# Nanobody design against a bacterial tetratricopeptide repeat protein

The target, a bacterial tetratricopeptide repeat protein: MPSSDLTARMYFDQGQTAFTRGDYSGAEEYFKKAVEKDPQYHEAHRFLAESFEKQGFAHRARNAWERLHRITRDTAEQAEIKKRIDAL

The starting nanobody binder, numbered sequentially along its chain: QVQLVESGGGLVQAGGSLRLSCAASGATSSLLAITWFRQAPGKEREFVAAVYWSSGSTTYLPSVKGRFTISRDNAKNTVYLQMSSLKPEDTAVYYCGGYALDLGPNLEIYIYWGQGTQVTVSS

The predicted pose of the binder on its target:
């Protein structure tokens, strides 16, 4: 779900651009800004966690997935996130 | 520094159409989005539509969705708001807002405003 916060969306878009080109450190910075602006920004939390995974930061990735898990209502998605957490 | 100039406002009868333009100049490579806001007398400024530069995606105020279309012409650094099926409640000054990224250590986003263009919809 995209954020209703305009600047959160802008940070997320920048993070996506960095992520797509393999700049996972840069993507992480932008996704952090997005979740700071909108703590309920589901998609930004997901990509932040994935950015940590791509960089090999297992502990940070786990923490980011746990934050996403706390804001997720859909039970199928909760189970998916738990599998990602358990695999780290 | 980004400068924004709106144009295309005017007087139109209900059911009519107008196309607003927002021409951006200056440091336009830093733009993240162009937005339209409107402000009617005695009311707070209200978001209308946005186009995001990186993704090309758009968002709309629910009450204008399906009637208004935001688009961009990258060659001219211009954003348009095509307004159709206009209603008296759409009467307002329409402002173009440009959101720009400062690449400094904090990655701050600044907004630049145009001067506004009046849209008046008569019944």
């Amino acid at each position: 779900m995209p954020s209703s916060d305009l600047t959160a969306r802008m940070y997320f878009d920048q993070g996506q651009t960095a992520f797509t080109r393999g700049d996972y450190s840069g993507a992480e910075e932008y996704f952090k800004k997005a979740v700071e602006k909108d703590p309920q920004y589901h998609e930004a939390h997901r990509f932040l966690a994935e950015s940590f995974e791509k960089q090999g930061f297992a502990h940070r990735a786990r923490n980011a997935w746990e934050r996403l898990h706390r804001i997720t209502r859909d039970t199928a998605e909760q189970a998916e996130i738990k599998k990602r957490i358990d695999a780290l | 520094q980004v400068q924004l100039v709106e144009s295309g406002g005017g007087l139109v009868q209900a059911g009519g159409s107008l196309r607003l333009s927002c021409a951006a100049s200056g440091a336009t490579s830093s733009l993240l989005a162009i937005t339209w806001f409107r402000q009617a007398p005695g009311k707070e400024r209200e978001f209308v539509a946005a186009v995001y530069w990186s993704s090309g995606s758009t968002t709309y105020l629910p009450s204008v969705k399906g009637r208004f279309t935001i688009s961009r012409d990258n060659a001219k650094n211009t954003v348009y708001l095509q307004m159709s099926s206009l209603k008296p409640e759409d009467t307002a000054v329409y402002y173009c807002g440009g959101y720009a990224l400062d690449l400094g250590p904090n990655l701050e986003i600044y907004i630049y405003w145009g001067q506004g263009t009046q849209v008046t919809v008569s019944s």

All structures and effects on binding described here come from computation, and none has been measured.

## Trial 1

What does p.Ala50Tyr + p.Tyr99Met do to the starting binder, the first parent? Its Ala50 grazes target Leu6, and its Tyr99 packs against target Thr7 and Met10.

The pair is predicted to be severely damaging, and no reliable bound structure emerges. Tyrosine may crowd position 50, or methionine may be a poor substitute for the ring at 99.

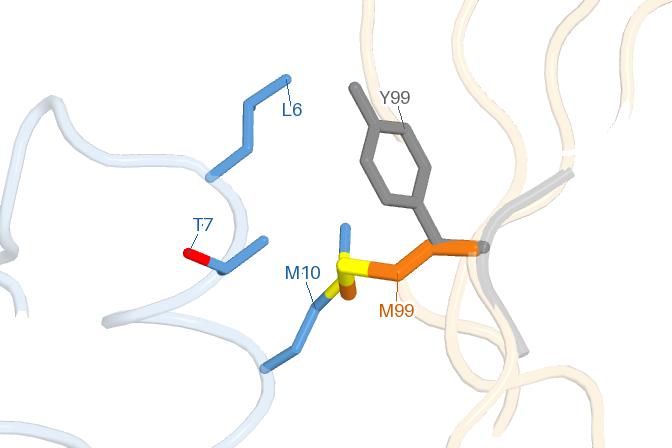
Binder p.Tyr99Met, overlaid on the parent's pose near target Leu6, Thr7 and Met10, with the old side chain gray, the new one orange and target residues blue. Here and below, any dashes link polar atoms that lie close in one sampled model; the discussion ignores those that don't recur across predictions.

## Trial 2

How does p.Leu107Tyr + p.Ile109Tyr fare? In CDR3, Leu107 lies against target Tyr30 and makes a backbone hydrogen bond to target Tyr11. Ile109 meets target Thr7, Met10 and Tyr11.

These replacements are predicted to diminish binding sharply, leaving the pose uncertain. Two aromatic rings may be too bulky for sites that accommodate branched aliphatic side chains.

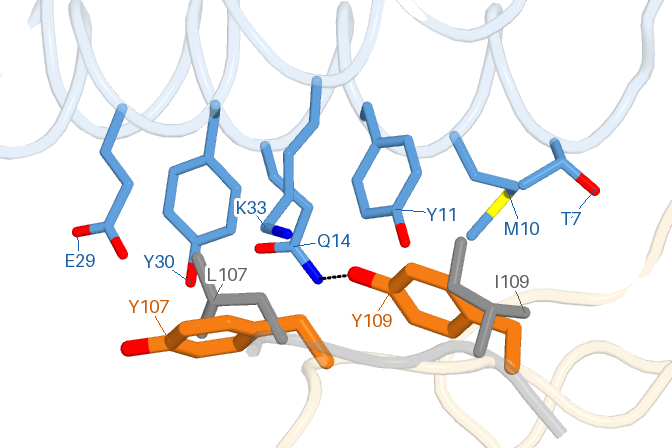
Binder p.Leu107Tyr + p.Ile109Tyr near target Thr7, Met10, Tyr11 and Tyr30.

## Trial 3

What follows from p.Leu32Ile + p.Tyr52Leu? Leu32 in CDR1 rests on target Met10 and Gln14, and Tyr52 in CDR2 on target Arg9 and Met10.

The combination is predicted to be advantageous and becomes the parent. Ile32 keeps the same partners, while Leu52 packs against target Arg9 and Asp13. Binder Thr59 gains a hydrogen bond to target Arg9, and binder Ala50 and Leu107 settle against target Leu6 and Glu29, respectively. Binder Tyr99 and Ile109 lose target Thr7. The smaller residue at 52 may let CDR2 seat better, though neither replacement is tested alone.

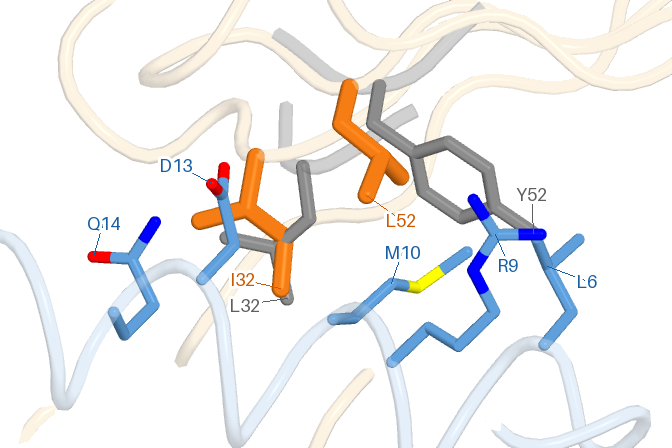
Binder p.Leu32Ile + p.Tyr52Leu near target Arg9, Met10, Asp13 and Gln14.

## Trial 4

What is the effect of p.Tyr99Thr + p.Asn106Gln? Tyr99 covers target Met10, and the backbone of Asn106 hydrogen-bonds to target Lys33.

A large loss of binding is predicted, with no dependable pose. Glutamine could in principle keep a backbone bond, so the missing ring at 99 is the likelier cause, although Asn106 may help shape the loop.

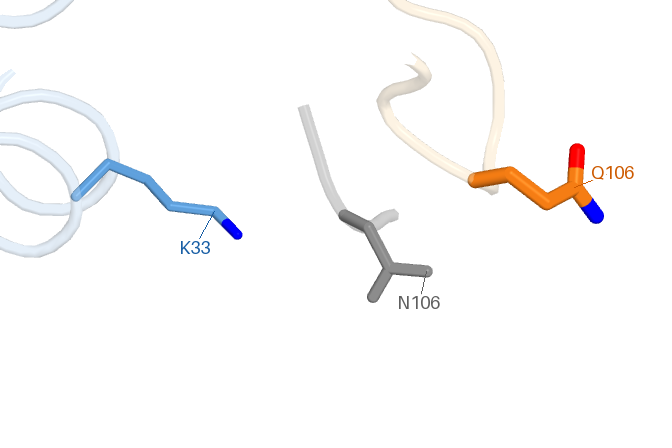
Binder p.Asn106Gln, overlaid on the parent's pose near target Lys33.

## Trial 5

How does the parent respond to p.Leu52Val + p.Leu107Tyr? Leu52 contacts target Arg9 and Asp13. Leu107 bonds to target Tyr11 through its backbone and packs against target Glu29, Tyr30 and Lys33.

The result is predicted to be highly damaging, and the binder cannot be placed with confidence. Tyrosine at 107 features in a second such loss, suggesting a poor fit, but valine may also be too short at 52.

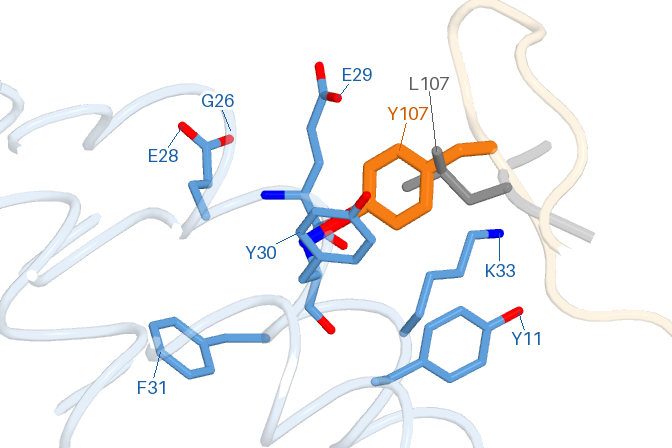
Binder p.Leu107Tyr near target Tyr11, Glu29, Tyr30 and Lys33.

## Trial 6

What comes of p.Ile34Met + p.Leu103Arg? Ile34 has no consistent target contact, and Leu103 only brushes target Tyr30.

This pair is predicted to boost binding and is carried forward. Arg103 hydrogen-bonds to target Gln14 and Tyr30, while Met34 still lacks a steady partner. A long hydrogen-bond donor plausibly suits these polar groups better than leucine, though an indirect contribution from Met34 is possible.

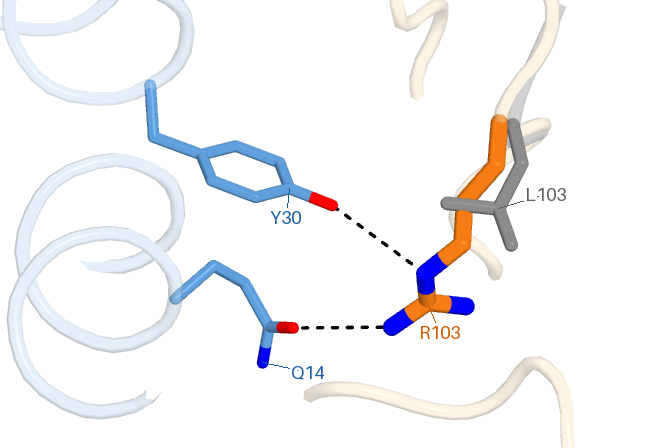
Binder p.Leu103Arg near target Gln14 and Tyr30.

## Trial 7

What happens with p.Ile32Leu + p.Leu52Tyr, which restores two starting residues? Ile32 sits on target Met10 and Gln14, and Leu52 on target Arg9 and Asp13.

The reversal is predicted to diminish binding, so the parent stays. Leu32 keeps both contacts, and Tyr52 meets target Leu6, Arg9 and Met10. Binder Ile109 regains target Thr7, but binder Ala50 leaves target Leu6, and binder Ser54 and Ser55 lose backbone bonds to target Asp13. The larger ring may hold CDR2 away from the helix.

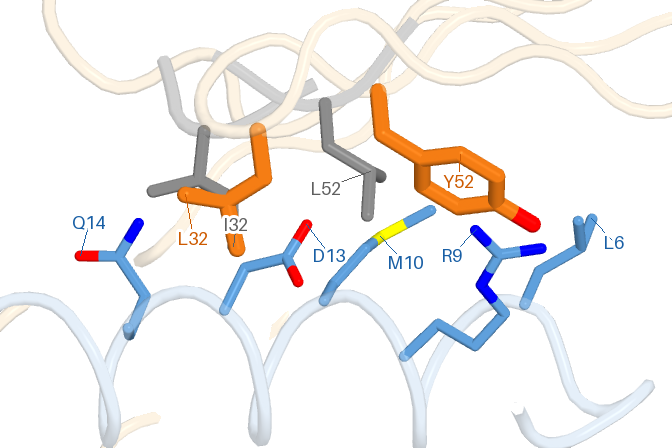
Binder p.Ile32Leu + p.Leu52Tyr near target Leu6, Arg9, Met10, Asp13 and Gln14.

## Trial 8

What does p.Ser54Asp + p.Thr59Leu + p.Arg103Gly bring? All three parent residues make hydrogen bonds: Ser54 to target Asp13 (through its backbone) and Thr17, Thr59 to target Arg9, and Arg103 to target Gln14 and Tyr30.

The set is predicted to be tolerated, with no clear gain, and is not kept. Asp54 retains its bonds and adds target Gln14, but puts a negative charge beside target Asp13. Leu59 and Gly103 lose their side-chain bonds, while binder Thr58 gains a backbone bond to target Arg9 and binder Leu52 reaches target Met10. Gains and losses may cancel.

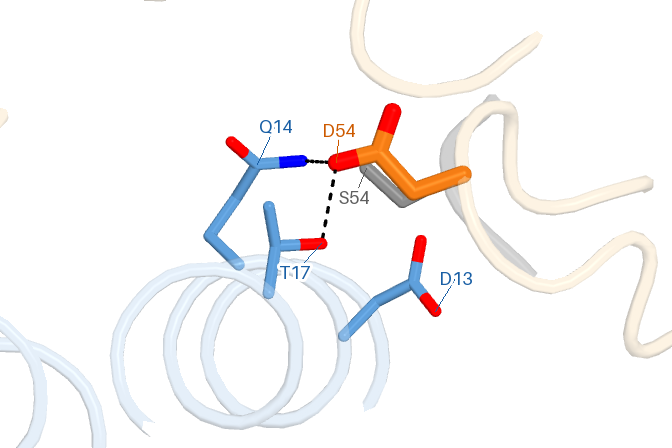
Binder p.Ser54Asp near target Asp13, Gln14 and Thr17.

## Trial 9

How does p.Thr59Trp + p.Tyr99Ile + p.Asn106Trp turn out? Thr59 bonds to target Arg9, Tyr99 packs against target Met10, and Asn106 makes a backbone bond to target Lys33.

The trio is predicted to be very damaging. Trp59 spreads over target Leu6, Arg9 and Met10, Ile99 touches target Leu6 and Met10, and Trp106 keeps the backbone bond. However, binder Ala50, Leu52 and Ser54 lose target Leu6, Arg9 and Asp13, respectively. The added packing may come at the cost of displacing CDR2, and the ring at 99 is again absent.

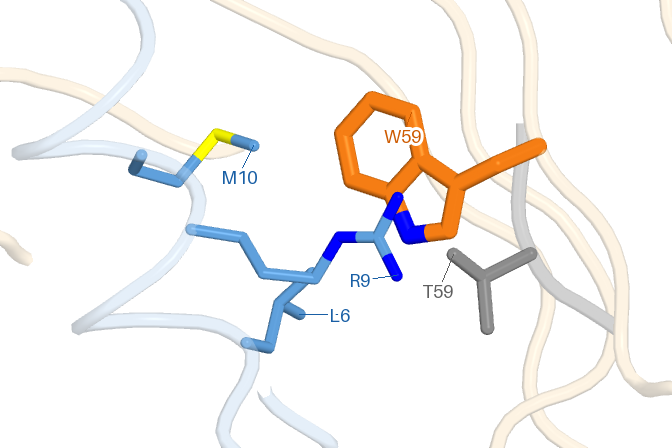
Binder p.Thr59Trp near target Leu6, Arg9 and Met10.

## Trial 10

What about p.Asp102Asn + p.Pro105Lys? Neither of these CDR3 residues contacts the target consistently.

The pair is predicted to be neutral, and the parent is retained. Neither new side chain finds a partner, which probably explains the lack of effect, though binder Leu107 loses its packing against target Lys33.

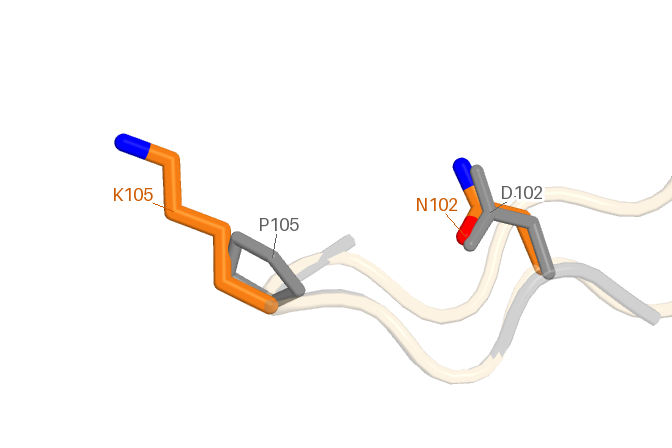
Binder p.Asp102Asn + p.Pro105Lys, with no target residue close enough to draw.

## Trial 11

Where does p.Ala50Arg + p.Trp53Phe + p.Leu101Gln lead? Ala50 lies against target Leu6, Trp53 grazes target Asp13, and Leu101 packs against target Gln14 and Tyr30.

Predicted binding falls steeply, and no trustworthy pose is found. A long, charged arginine seems ill suited to the space beside target Leu6, and glutamine may weaken the hydrophobic contact with target Tyr30. Their effects cannot be separated from that of Phe53.

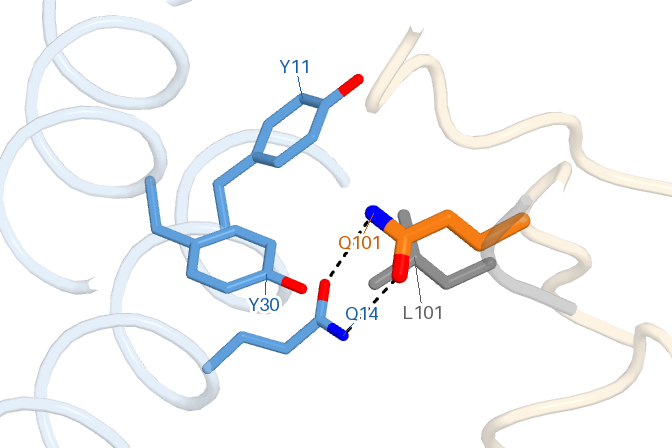
Binder p.Leu101Gln near target Tyr11, Gln14 and Tyr30.

## Trial 12

What does p.Ser55Val + p.Leu107Glu change? Ser55 bonds to target Asp13 through both backbone and side chain. Leu107 engages target Tyr11, Glu29, Tyr30 and Lys33.

The replacements are predicted to diminish binding greatly, with the docking left unresolved. Valine has no hydroxyl to offer target Asp13, and glutamate would bring a negative charge close to target Glu29. Either could be responsible.

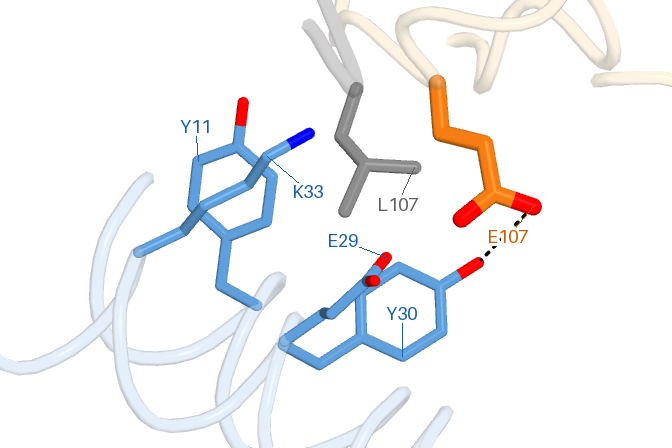
Binder p.Leu107Glu near target Tyr11, Glu29, Tyr30 and Lys33.

## Trial 13

How does p.Arg103Asp + p.Glu108Arg compare with the parent? Arg103 bonds to target Gln14 and Tyr30, while Glu108 just reaches target Tyr11.

This double charge reversal is predicted to be strongly damaging. Asp103 has no steady contact, and Arg108 remains marginal. Lost bonds alone are an unlikely explanation, since the Gly103 variant in trial 8 is tolerated. The altered charges may disturb CDR3 or its approach to the target.

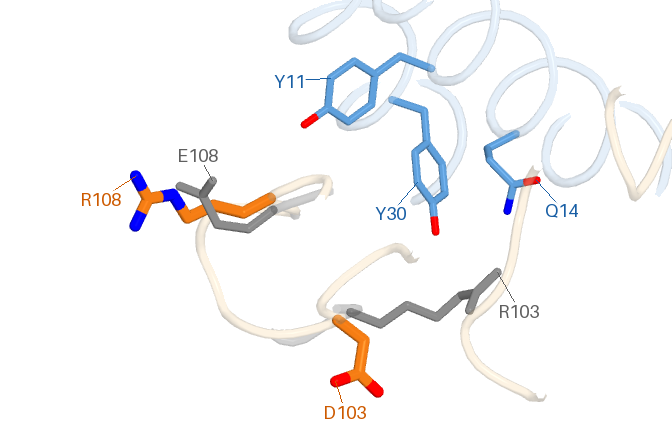
Binder p.Arg103Asp + p.Glu108Arg near target Tyr11, Gln14 and Tyr30.

## Trial 14

What results from p.Ile32Leu + p.Leu52Tyr + p.Tyr110Glu? Ile32 contacts target Met10 and Gln14, Leu52 contacts target Arg9 and Asp13, and Tyr110 has no regular partner.

A large drop in binding is predicted. Leu32 keeps its contacts and Tyr52 adds target Met10, but binder Ala50, Thr59 and Arg103 lose target Leu6, Arg9 and Gln14, respectively. Only Glu110 distinguishes this variant from the milder loss in trial 7, so it appears to add a penalty. It makes no steady contact, which suggests an indirect effect.

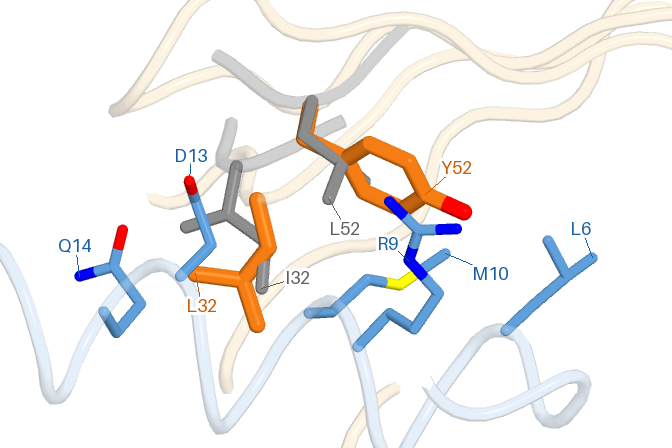
Binder p.Ile32Leu + p.Leu52Tyr near target Arg9, Met10, Asp13 and Gln14.

## Trial 15

What is the effect of p.Trp53Leu + p.Asp102Asn + p.Tyr110Lys? Trp53 brushes target Asp13, and the other two have no consistent target contact.

Together they are predicted to be advantageous, giving a new parent. Leu53 remains peripheral, and Asn102 and Lys110 find no partners. Binder Leu52 gains target Met10, while binder Ser54 loses its bond to target Thr17. These shifts do not clearly explain the gain. A more positive CDR3 may help, although that alone brings no benefit in trial 10.

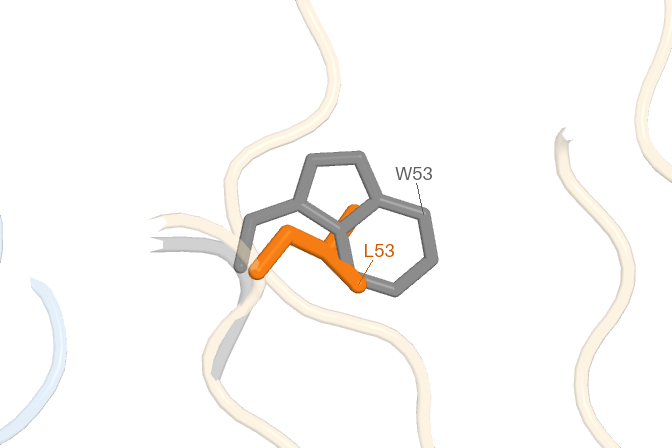
Binder p.Trp53Leu, with no target residue close enough to draw.

## Trial 16

How does p.Leu52Gly + p.Leu53Ser + p.Tyr99Met fare? Leu52 packs against target Arg9, Met10 and Asp13, Leu53 skims target Asp13, and Tyr99 rests on target Met10.

The set is predicted to be severely damaging and yields no convincing pose. Removing the side chain at 52 and the ring at 99 probably strips packing from target Met10 in two places.

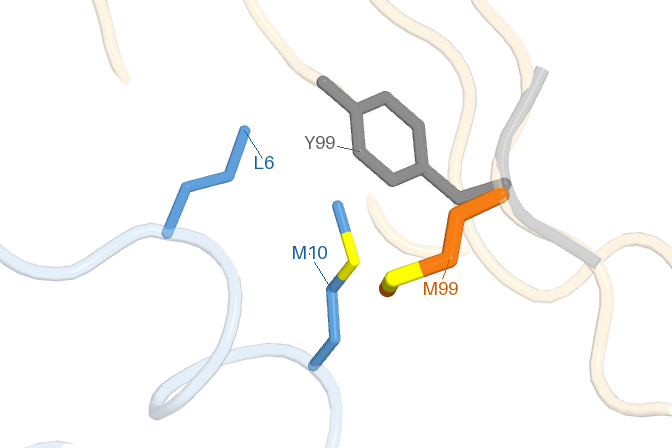
Binder p.Tyr99Met, overlaid on the parent's pose near target Leu6 and Met10.

## Trial 17

What happens with p.Ala50Leu + p.Leu101Tyr? Ala50 sits against target Leu6, and Leu101 against target Gln14 and Tyr30.

The pair is predicted to diminish binding substantially and is dropped. Tyr101 adds target Tyr11, but Leu50 only grazes target Leu6 and Met10. Binder Leu52 loses target Arg9, and binder Ser54 trades its bonds to target Asp13 and Gln14 for one to target Thr17. Extra bulk at either site may push CDR2 out of position.

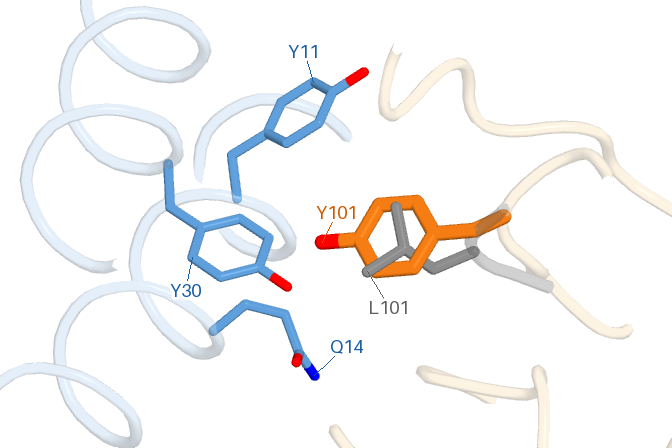
Binder p.Leu101Tyr near target Tyr11, Gln14 and Tyr30.

## What this target wants from a binder

The best design comes from trial 15: QVQLVESGGGLVQAGGSLRLSCAASGATSSLIAMTWFRQAPGKEREFVAAVLLSSGSTTYLPSVKGRFTISRDNAKNTVYLQMSSLKPEDTAVYYCGGYALNRGPNLEIKIYWGQGTQVTVSS

It carries p.Leu32Ile + p.Ile34Met + p.Tyr52Leu + p.Trp53Leu + p.Asp102Asn + p.Leu103Arg + p.Tyr110Lys. Its interface is modelled with confidence, and it is predicted to bind far better than the starting design.

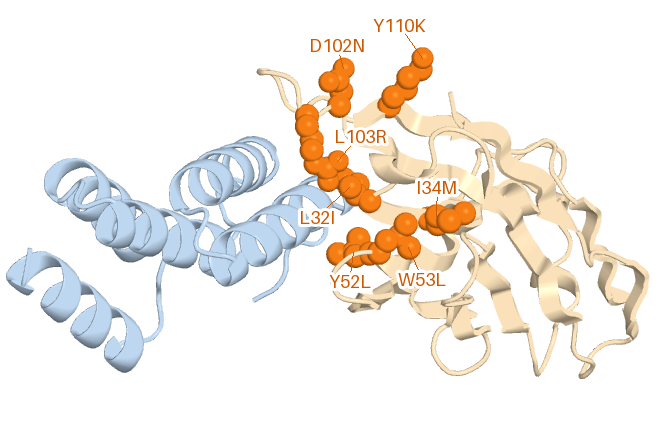
The final complex, with the target pale blue, the binder pale orange and side chains that differ from the start as orange spheres.

The predictions favor hydrophobic packing around target Met10, supplied by binder Ile32, Ala33, Leu52, Tyr99 and Ile109, with a small Ala50 beside target Leu6. Binder Leu101 and Leu107 cover target Tyr30, and the backbones of binder Asn106 and Leu107 bond to target Lys33 and Tyr11, respectively.

Around this core they favor small hydroxyl-bearing residues in CDR2: Ser54 and Ser55 for target Asp13, and Ser57 and Thr59 for target Arg9. Binder Arg103 reaches target Gln14, though it does not appear indispensable.

The predictions argue against enlarging binder Ala50, giving up the ring of Tyr99, replacing leucine at 52, 101 or 107 with the residues tried, or adding acidic side chains at 103, 107 or 110. Because every trial combines replacements, these are patterns rather than proven single-residue effects.